# A minibinder for a strand and helix of 8-oxo-dGTP diphosphatase

A phenylalanine sits midway along a strand of the target, 8-oxo-dGTP diphosphatase from Legionellales, close to a valine on a neighboring helix. This strand and helix form the site for a 63-residue minibinder. Every structure and outcome here comes from prediction, and nothing is measured in an assay.

Target sequence, possibly one domain of the protein: MASTSQVSVAIGVIRQDASILVTRRLPSVDCPNLWEFPGGKMQQHETVEAGLARELYEEINIQVVSCRPVVQFRHVYSHAIVTAYVYLIQHYLGEPKSIEGQQMQWVTLEEILDLNMLDANKVIISQL

Starting binder: GPSLKERVAEAFDSIARIAKEFRAELVSLEERENPDGSVTIEVRLIDADGNELKLRYDLPPDN

In silico complex, binder last:
């Protein structure tokens, strides 16, 4: 039986004035050292909003108050289908800080274009 | 000529420019790695008038 895993990922776009919060993948993981928007894998039976809130609390220590969907990406690989649900974080409590050891940086739209990111993230940026 | 990886990057740049130029909202995007080594990218957008735009890029594998 051909086995194709399916993974759902919740991604939060967090803005402060003209800057957007990005984190850098750890050297020890797949696709290391790429910059990305914070988020992570959803657990079974989580809504996207619940998974997003949990991941952002665990990763960057914020409490999501409200968010809205922006776009859905689907990446079909030979061994996996990855669906990314991209949400704009409208309101949150707390000051973001890296809990899991990733580099974390506020970047402007000009600066983000020079970061090493997956190409699909440039489409997300066009929607902001 | 450009590699497949470069052509994929160019396709994403093109999609971003089209979305901005037409003030279109991106509904969904799918990138698919095919068994023959090619890549298919399919995009659904809604323009400012509410019309759906569909884009498809079929990128053959490197030589």

At the start, the binder's first strand pairs with the target's strand, with L29, E31 and E33 making backbone hydrogen bonds to target Q72, R74 and V76. Binder L29 also rests against the phenylalanine, F73. The binder's first helix lays F12 against target D119, A120 and V123. Each trial mutates the baseline, the best design so far, and is compared with it. Mutated positions always belong to the binder.

## The paired strands and the neighboring helix

Trial 1 makes L26→I, which scores above the starting design. Near the beginning of the binder strand, isoleucine keeps leucine's contacts with target V71, V123 and Q127, including the backbone hydrogen bond to Q127. The pose shifts, and binder V27 gains backbone pairing with target Q72. That longer pairing may explain the gain, and I26 enters the baseline.

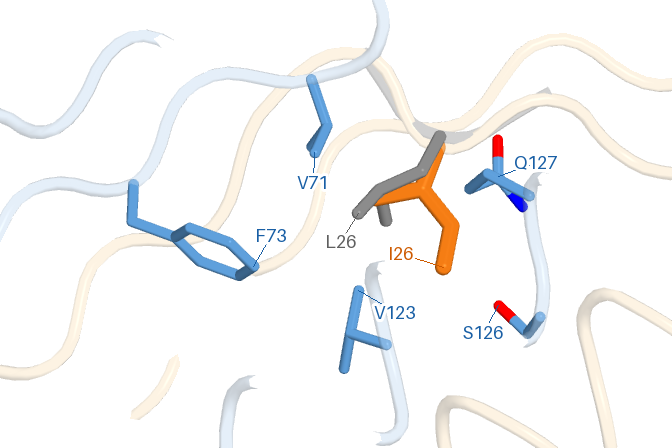
L26→I near target V71, V123 and Q127, with the old side chain gray, the new one orange and target residues blue. Only one of the repeated predictions is pictured each time, with dashes for its possible hydrogen bonds; the text goes by what most predictions agree on, which may be fewer bonds.

Trial 2, R32→F, is expected to give a weaker binder. Both side chains lie against target V76 from the binder strand, so the ring finds no new partner. Meanwhile binder E30 loses its contact with V76, and A24 its backbone hydrogen bond to target Q127.

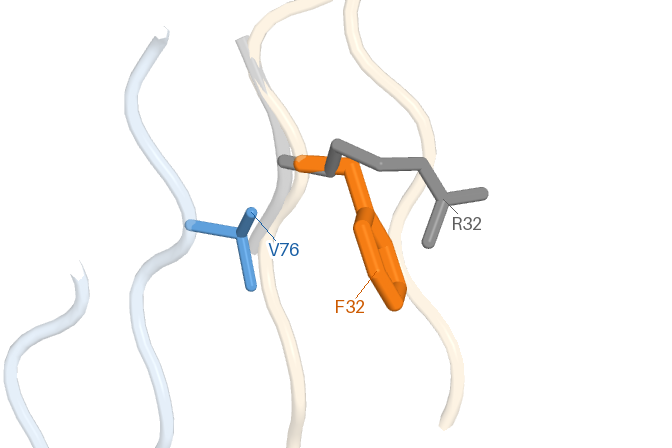
R32→F beside target V76.

With A9→Q in trial 3, the design scores below the baseline. This helix alanine only grazes target D119, and the longer glutamine merely brushes D119 and K122. Binder K20 comes away from target S126 and the A24 bond to Q127 disappears, suggesting that the added bulk disturbs the helix's seating.

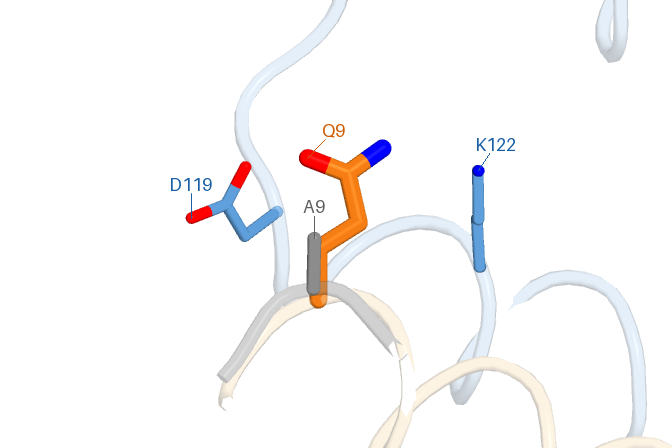
A9→Q near target D119 and K122.

Trial 4 tests E30→N, and the predicted binding weakens. The strand glutamate lies against target R74 and V76 and forms a salt bridge with R74. Shorter and neutral, asparagine still touches R74 but gives up both the bridge and V76, so charge and reach may each matter.

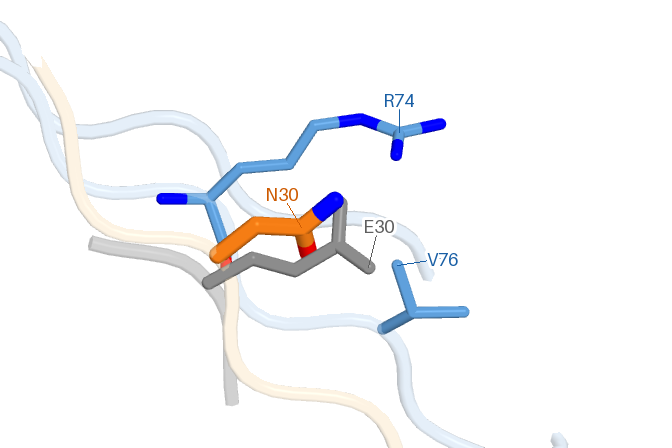
E30→N beside target R74 and V76.

Trial 5 combines E31→R, R32→W and E33→H along the strand, and scores below the baseline. Backbone pairing survives, while W32 and H33 retain the contacts with target V76 and Y77. R31 rests on target H75 without glutamate's hydrogen bond to it. Binder I26 also loses target V71, and E30 loses V76. No single mutation can be blamed.

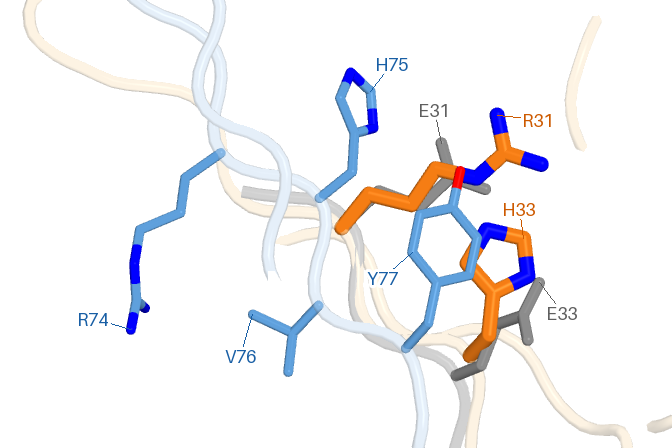
E31→R and E33→H along target R74, H75, V76 and Y77.

S28→D, in trial 6, scores about level with the baseline and is not kept. The strand serine skims target V71 and Q72, whereas aspartate forms a salt bridge with R74. The A24 bond to target Q127 is lost. Since binder E30 already pairs with R74, a second acid may add little.

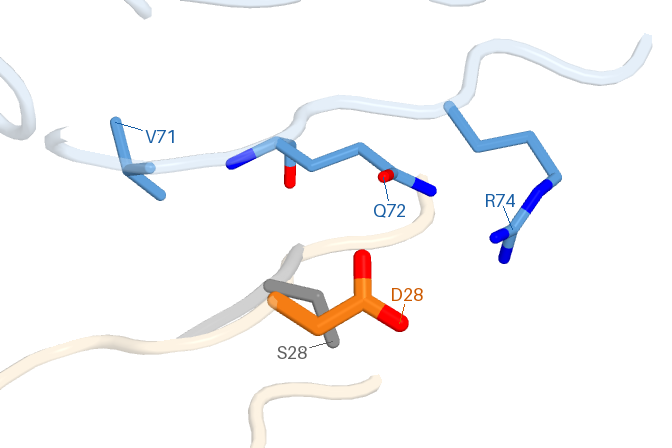
S28→D near target V71, Q72 and R74.

## Helix contacts and the target's arginine

In trial 7, K20→M is expected to make a much weaker binder. Lysine, late in the binder helix, rests against target S126. Methionine has similar length but no charge, and the variant cannot be placed reliably on the target. One modest contact does not explain so large a drop.

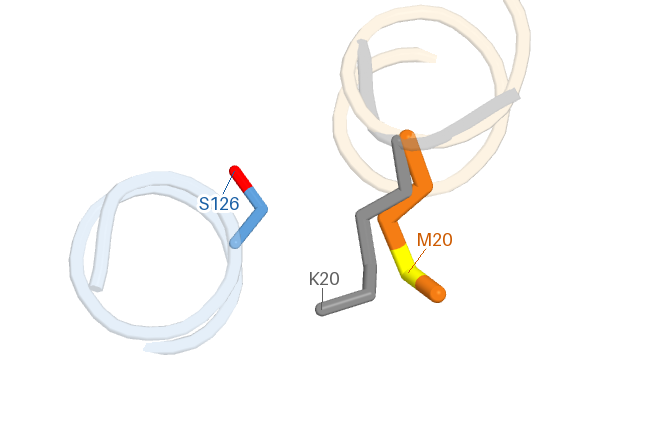
K20→M near target S126, with the variant laid onto the earlier design's pose.

Trial 8 makes E30→R and scores far below the baseline. The mutation puts a positive charge where glutamate pairs with target R74, and no dependable pose emerges. Repulsion between the arginines is a plausible cause, consistent with the smaller penalty for neutral asparagine.

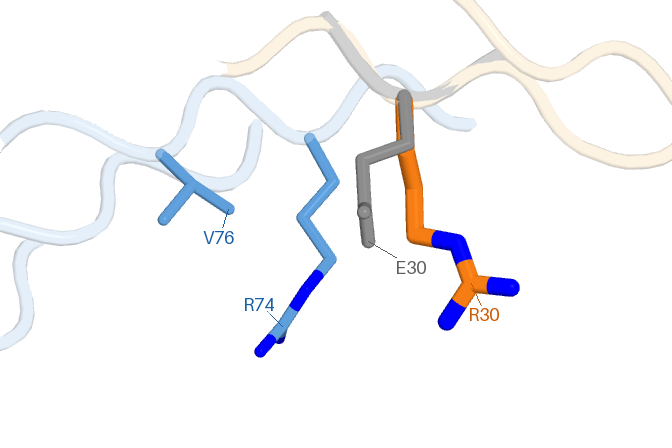
E30→R beside target R74 and V76, with the variant overlaid on the earlier pose.

Trial 9 groups I26→L, S28→T and E30→D, giving a weaker predicted binder. L26 keeps the same partners, and T28 is as peripheral as serine. Aspartate preserves the salt bridge to target R74 but no longer reaches V76. On the helix, binder D13 and K20 stop resting against target K122 and S126. The shorter acid may contribute, though its effect is not isolated.

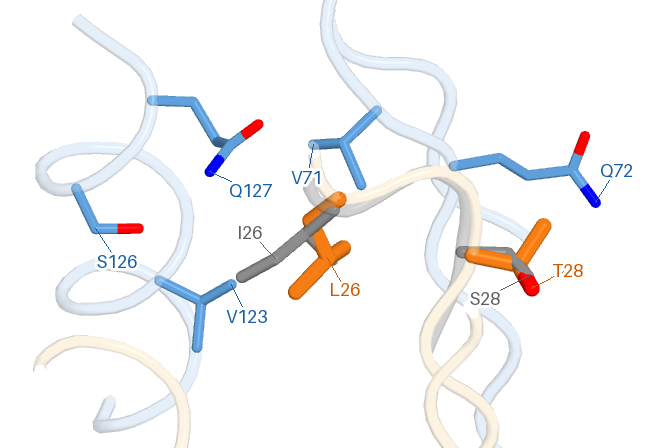
I26→L and S28→T near target V71, Q72, V123 and Q127.

After A16→E in trial 10, the design scores well below the baseline, by a large margin. This helix alanine lightly touches target K122 and S126. Glutamate might in principle pair with the lysine, yet the model finds no convincing pose. The gap between the helices is probably too tight for a larger, charged group.

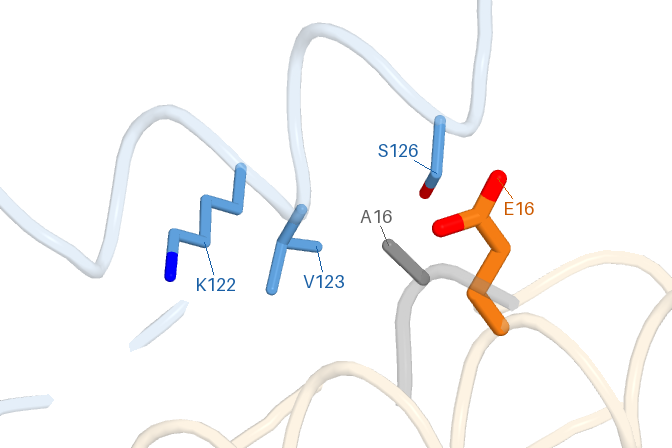
A16→E facing target K122, V123 and S126.

## Around the target's phenylalanine and along its strand

Trial 11 brings together D13→S, A24→P and L29→I, and is expected to yield a stronger binder. On the helix, S13 replaces a salt bridge to target K122 with a hydrogen bond. In the loop, P24 only grazes target Q127, to which alanine's backbone was bonded. I29 keeps the strand pairing and touches both target F73 and V123, whereas leucine in the baseline reaches only F73. Binder F12 loses V123, and I26 loses V71. All three mutations carry forward, with their separate shares unresolved here.

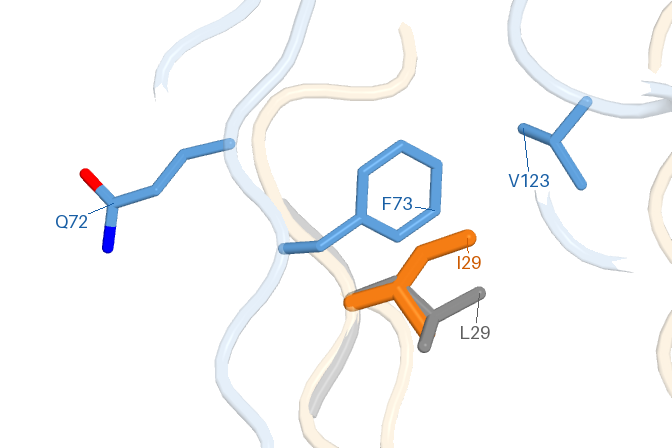
L29→I beside target Q72, F73 and V123.

E33→V scores below the new baseline in trial 12. At the end of the strand, valine preserves both the backbone bond to target V76 and the contact with Y77. Binder I26 loses target V123 and E31 loses H75, but the local contacts offer no clear explanation.

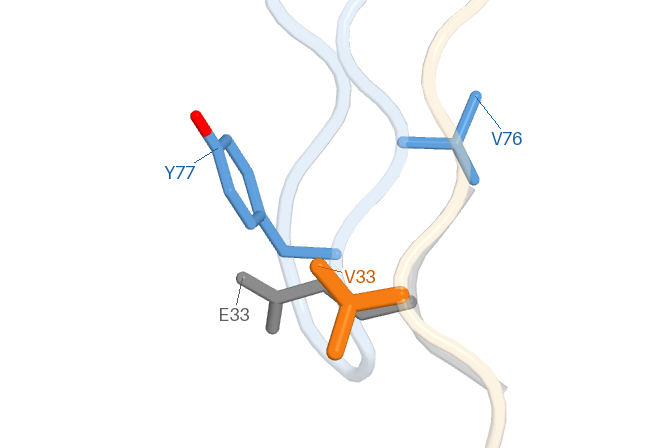
E33→V beside target V76 and Y77.

Trial 13 introduces F12→P, and the expected binding is far weaker. Phenylalanine covers target D119 and A120, and with proline the complex has no trustworthy pose. Proline removes the broad ring and cannot donate a helical backbone hydrogen bond, so both packing and helix shape may suffer.

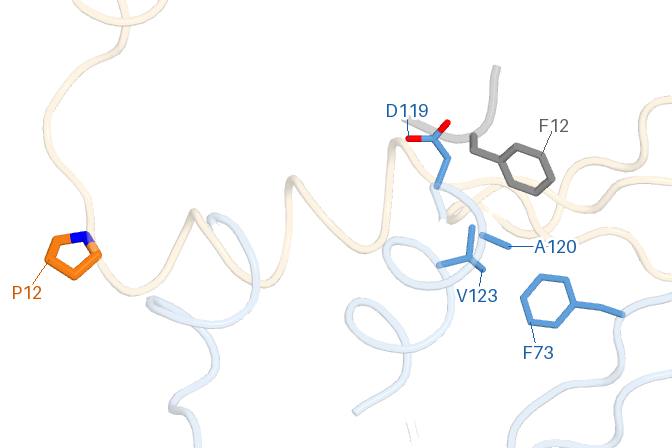
F12→P near target F73, D119, A120 and V123, with the variant placed on the earlier pose.

For trial 14 the mutation is E31→T, which scores above the baseline. Threonine keeps the backbone bonds to target R74 and V76 while dropping glutamate's contact with H75. It gains no contact that explains the improvement, but its beta-branched side chain favors strands and may steady the pairing. T31 is retained.

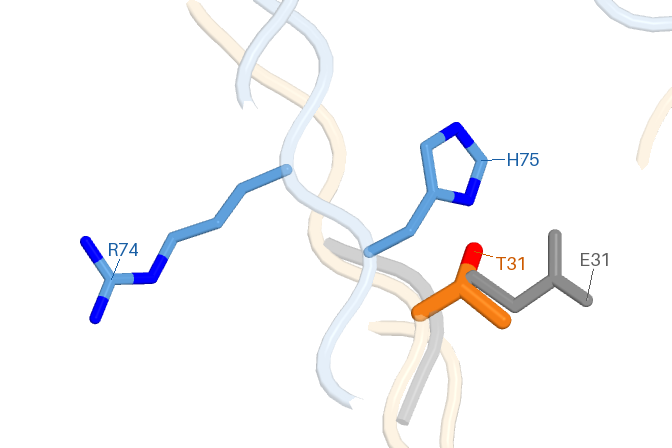
E31→T beside target R74 and H75.

Trial 15 makes the reversal I29→L and scores far below the baseline. Leucine maintains the backbone pairing and touches target F73, but misses V123. Two contacts present in this baseline also go: binder F12 against F73, and the P24 backbone bond to target Q127. This isolates a benefit of isoleucine, whose branching seems better suited to spanning the target's strand and helix.

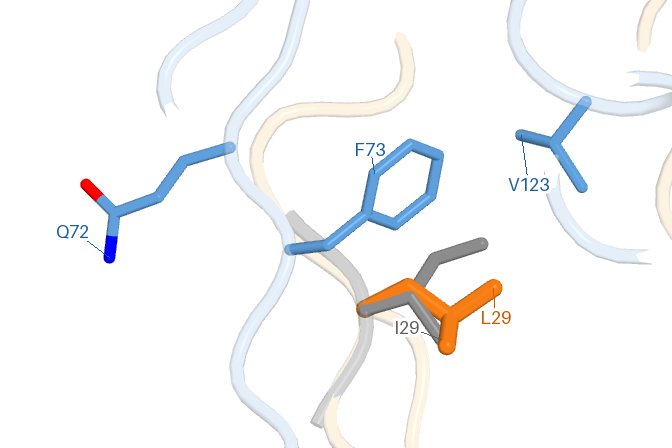
I29→L beside target Q72, F73 and V123.

With I26→L in trial 16, the design is expected to be a stronger binder. Leucine leaves isoleucine's partners, target V123 and Q127, for P69, V70 and V71, and binder V27 gains backbone pairing with V70. Binder A19 now makes a backbone hydrogen bond to Q127, while P24 trades its own bond for packing there. The contacts of binder F12 with F73 and S28 with Q72 are lost.

L26 returns to the baseline. Its preference is opposite to that in trial 1, but both gains accompany added pairing by V27, suggesting that the better side chain depends on the surrounding sequence.

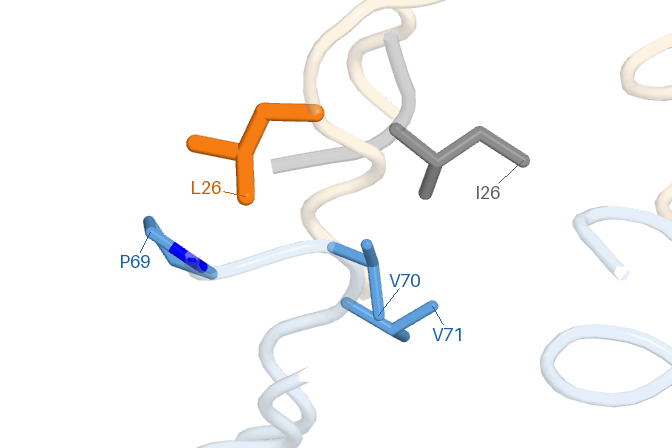
I26→L near target P69, V70 and V71, with the old binder laid onto the new pose.

## The facing helices and the strand's outer surface

Trial 17, F12→I, scores far below the baseline. Isoleucine holds no consistent contact with the target, whereas the ring covers D119 and A120. The pose shifts, and binder A9, I15 and A19 lose their links to target D119, V123 and Q127. Together with the proline result, this suggests that the ring's reach seats the helix and that hydrophobicity alone is insufficient.

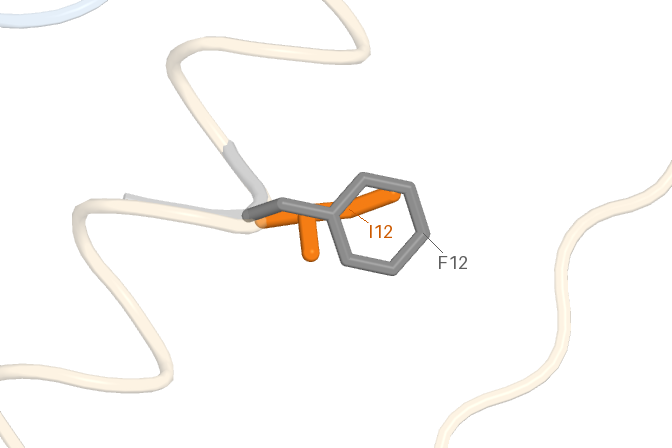
F12→I, with the old binder overlaid on the new pose.

A19→Q makes a much weaker predicted binder in trial 18. In place of alanine's backbone bond to target Q127, glutamine hydrogen-bonds to Q127 and the V123 backbone, and presses against V123 and S126. Binder S28 gains target Q72, but P24 loses Q127 and L26 loses P69 and V70. The larger helix residue apparently makes its own contacts at the expense of the nearby loop and strand.

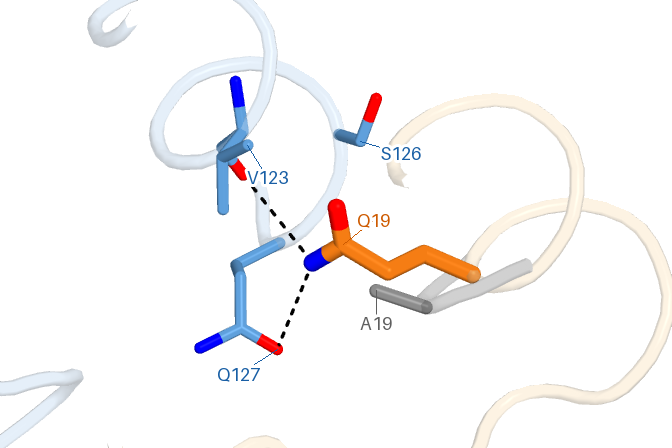
A19→Q facing target V123, S126 and Q127.

In trial 19, R32→T scores below the baseline. Threonine still touches target V76. Binder R23 gains a bond to the target S126 backbone and L26 touches Q127, but A19 and P24 lose Q127, and L26 loses P69. Arginine thus outperforms both an aromatic and a small strand-favoring residue, for reasons the shared V76 contact does not reveal.

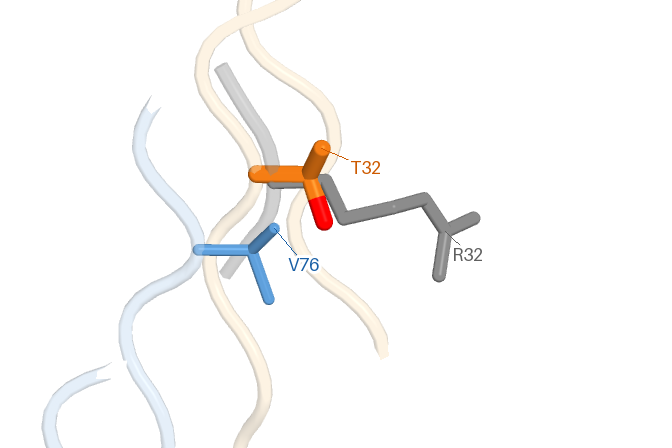
R32→T beside target V76.

## What the site favors

The best design comes from trial 16 and carries D13→S, A24→P, L29→I and E31→T, with position 26 back at leucine. It scores far above the start, and its interface is predicted with confidence.

Final binder: GPSLKERVAEAFSSIARIAKEFRPELVSIETRENPDGSVTIEVRLIDADGNELKLRYDLPPDN

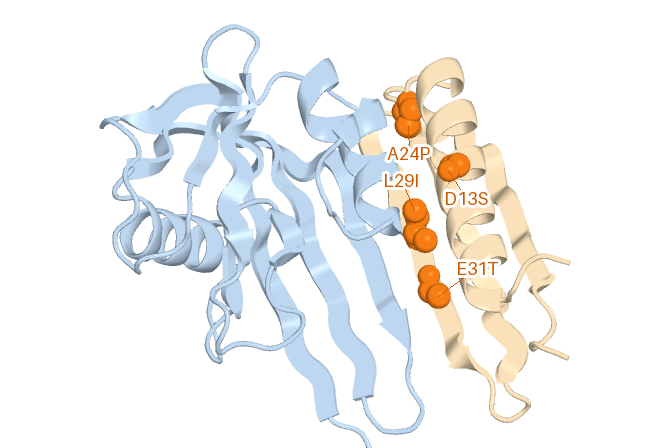
The whole final complex, with the target pale blue, the binder pale orange and side chains that differ from the start as orange spheres.

The predictions favor continuous strand pairing, with binder V27, I29, T31 and E33 bonded to the backbone of target V70, Q72, R74 and V76. Position 29 suits isoleucine, touching both target F73 and V123, and position 31 suits threonine. Position 30 favors glutamate, which pairs with target R74 and reaches V76. Leucine at 26 covers target P69 to V71 in the final context, although isoleucine is preferred in the starting one. R32 and E33 outperform the replacements tried.

On the binder helix, the predictions favor an aromatic ring at 12 over target D119 and A120, I15 against V123, and small residues at 9, 16 and 19. K20 is worth keeping, though its role is unclear. S13 and P24 belong to the best design but are never tested alone.

The changes to avoid, by these predictions, are removing or reversing the charge at 30, replacing the ring at 12, returning to leucine at 29, and crowding the helices with long side chains, even ones that add hydrogen bonds.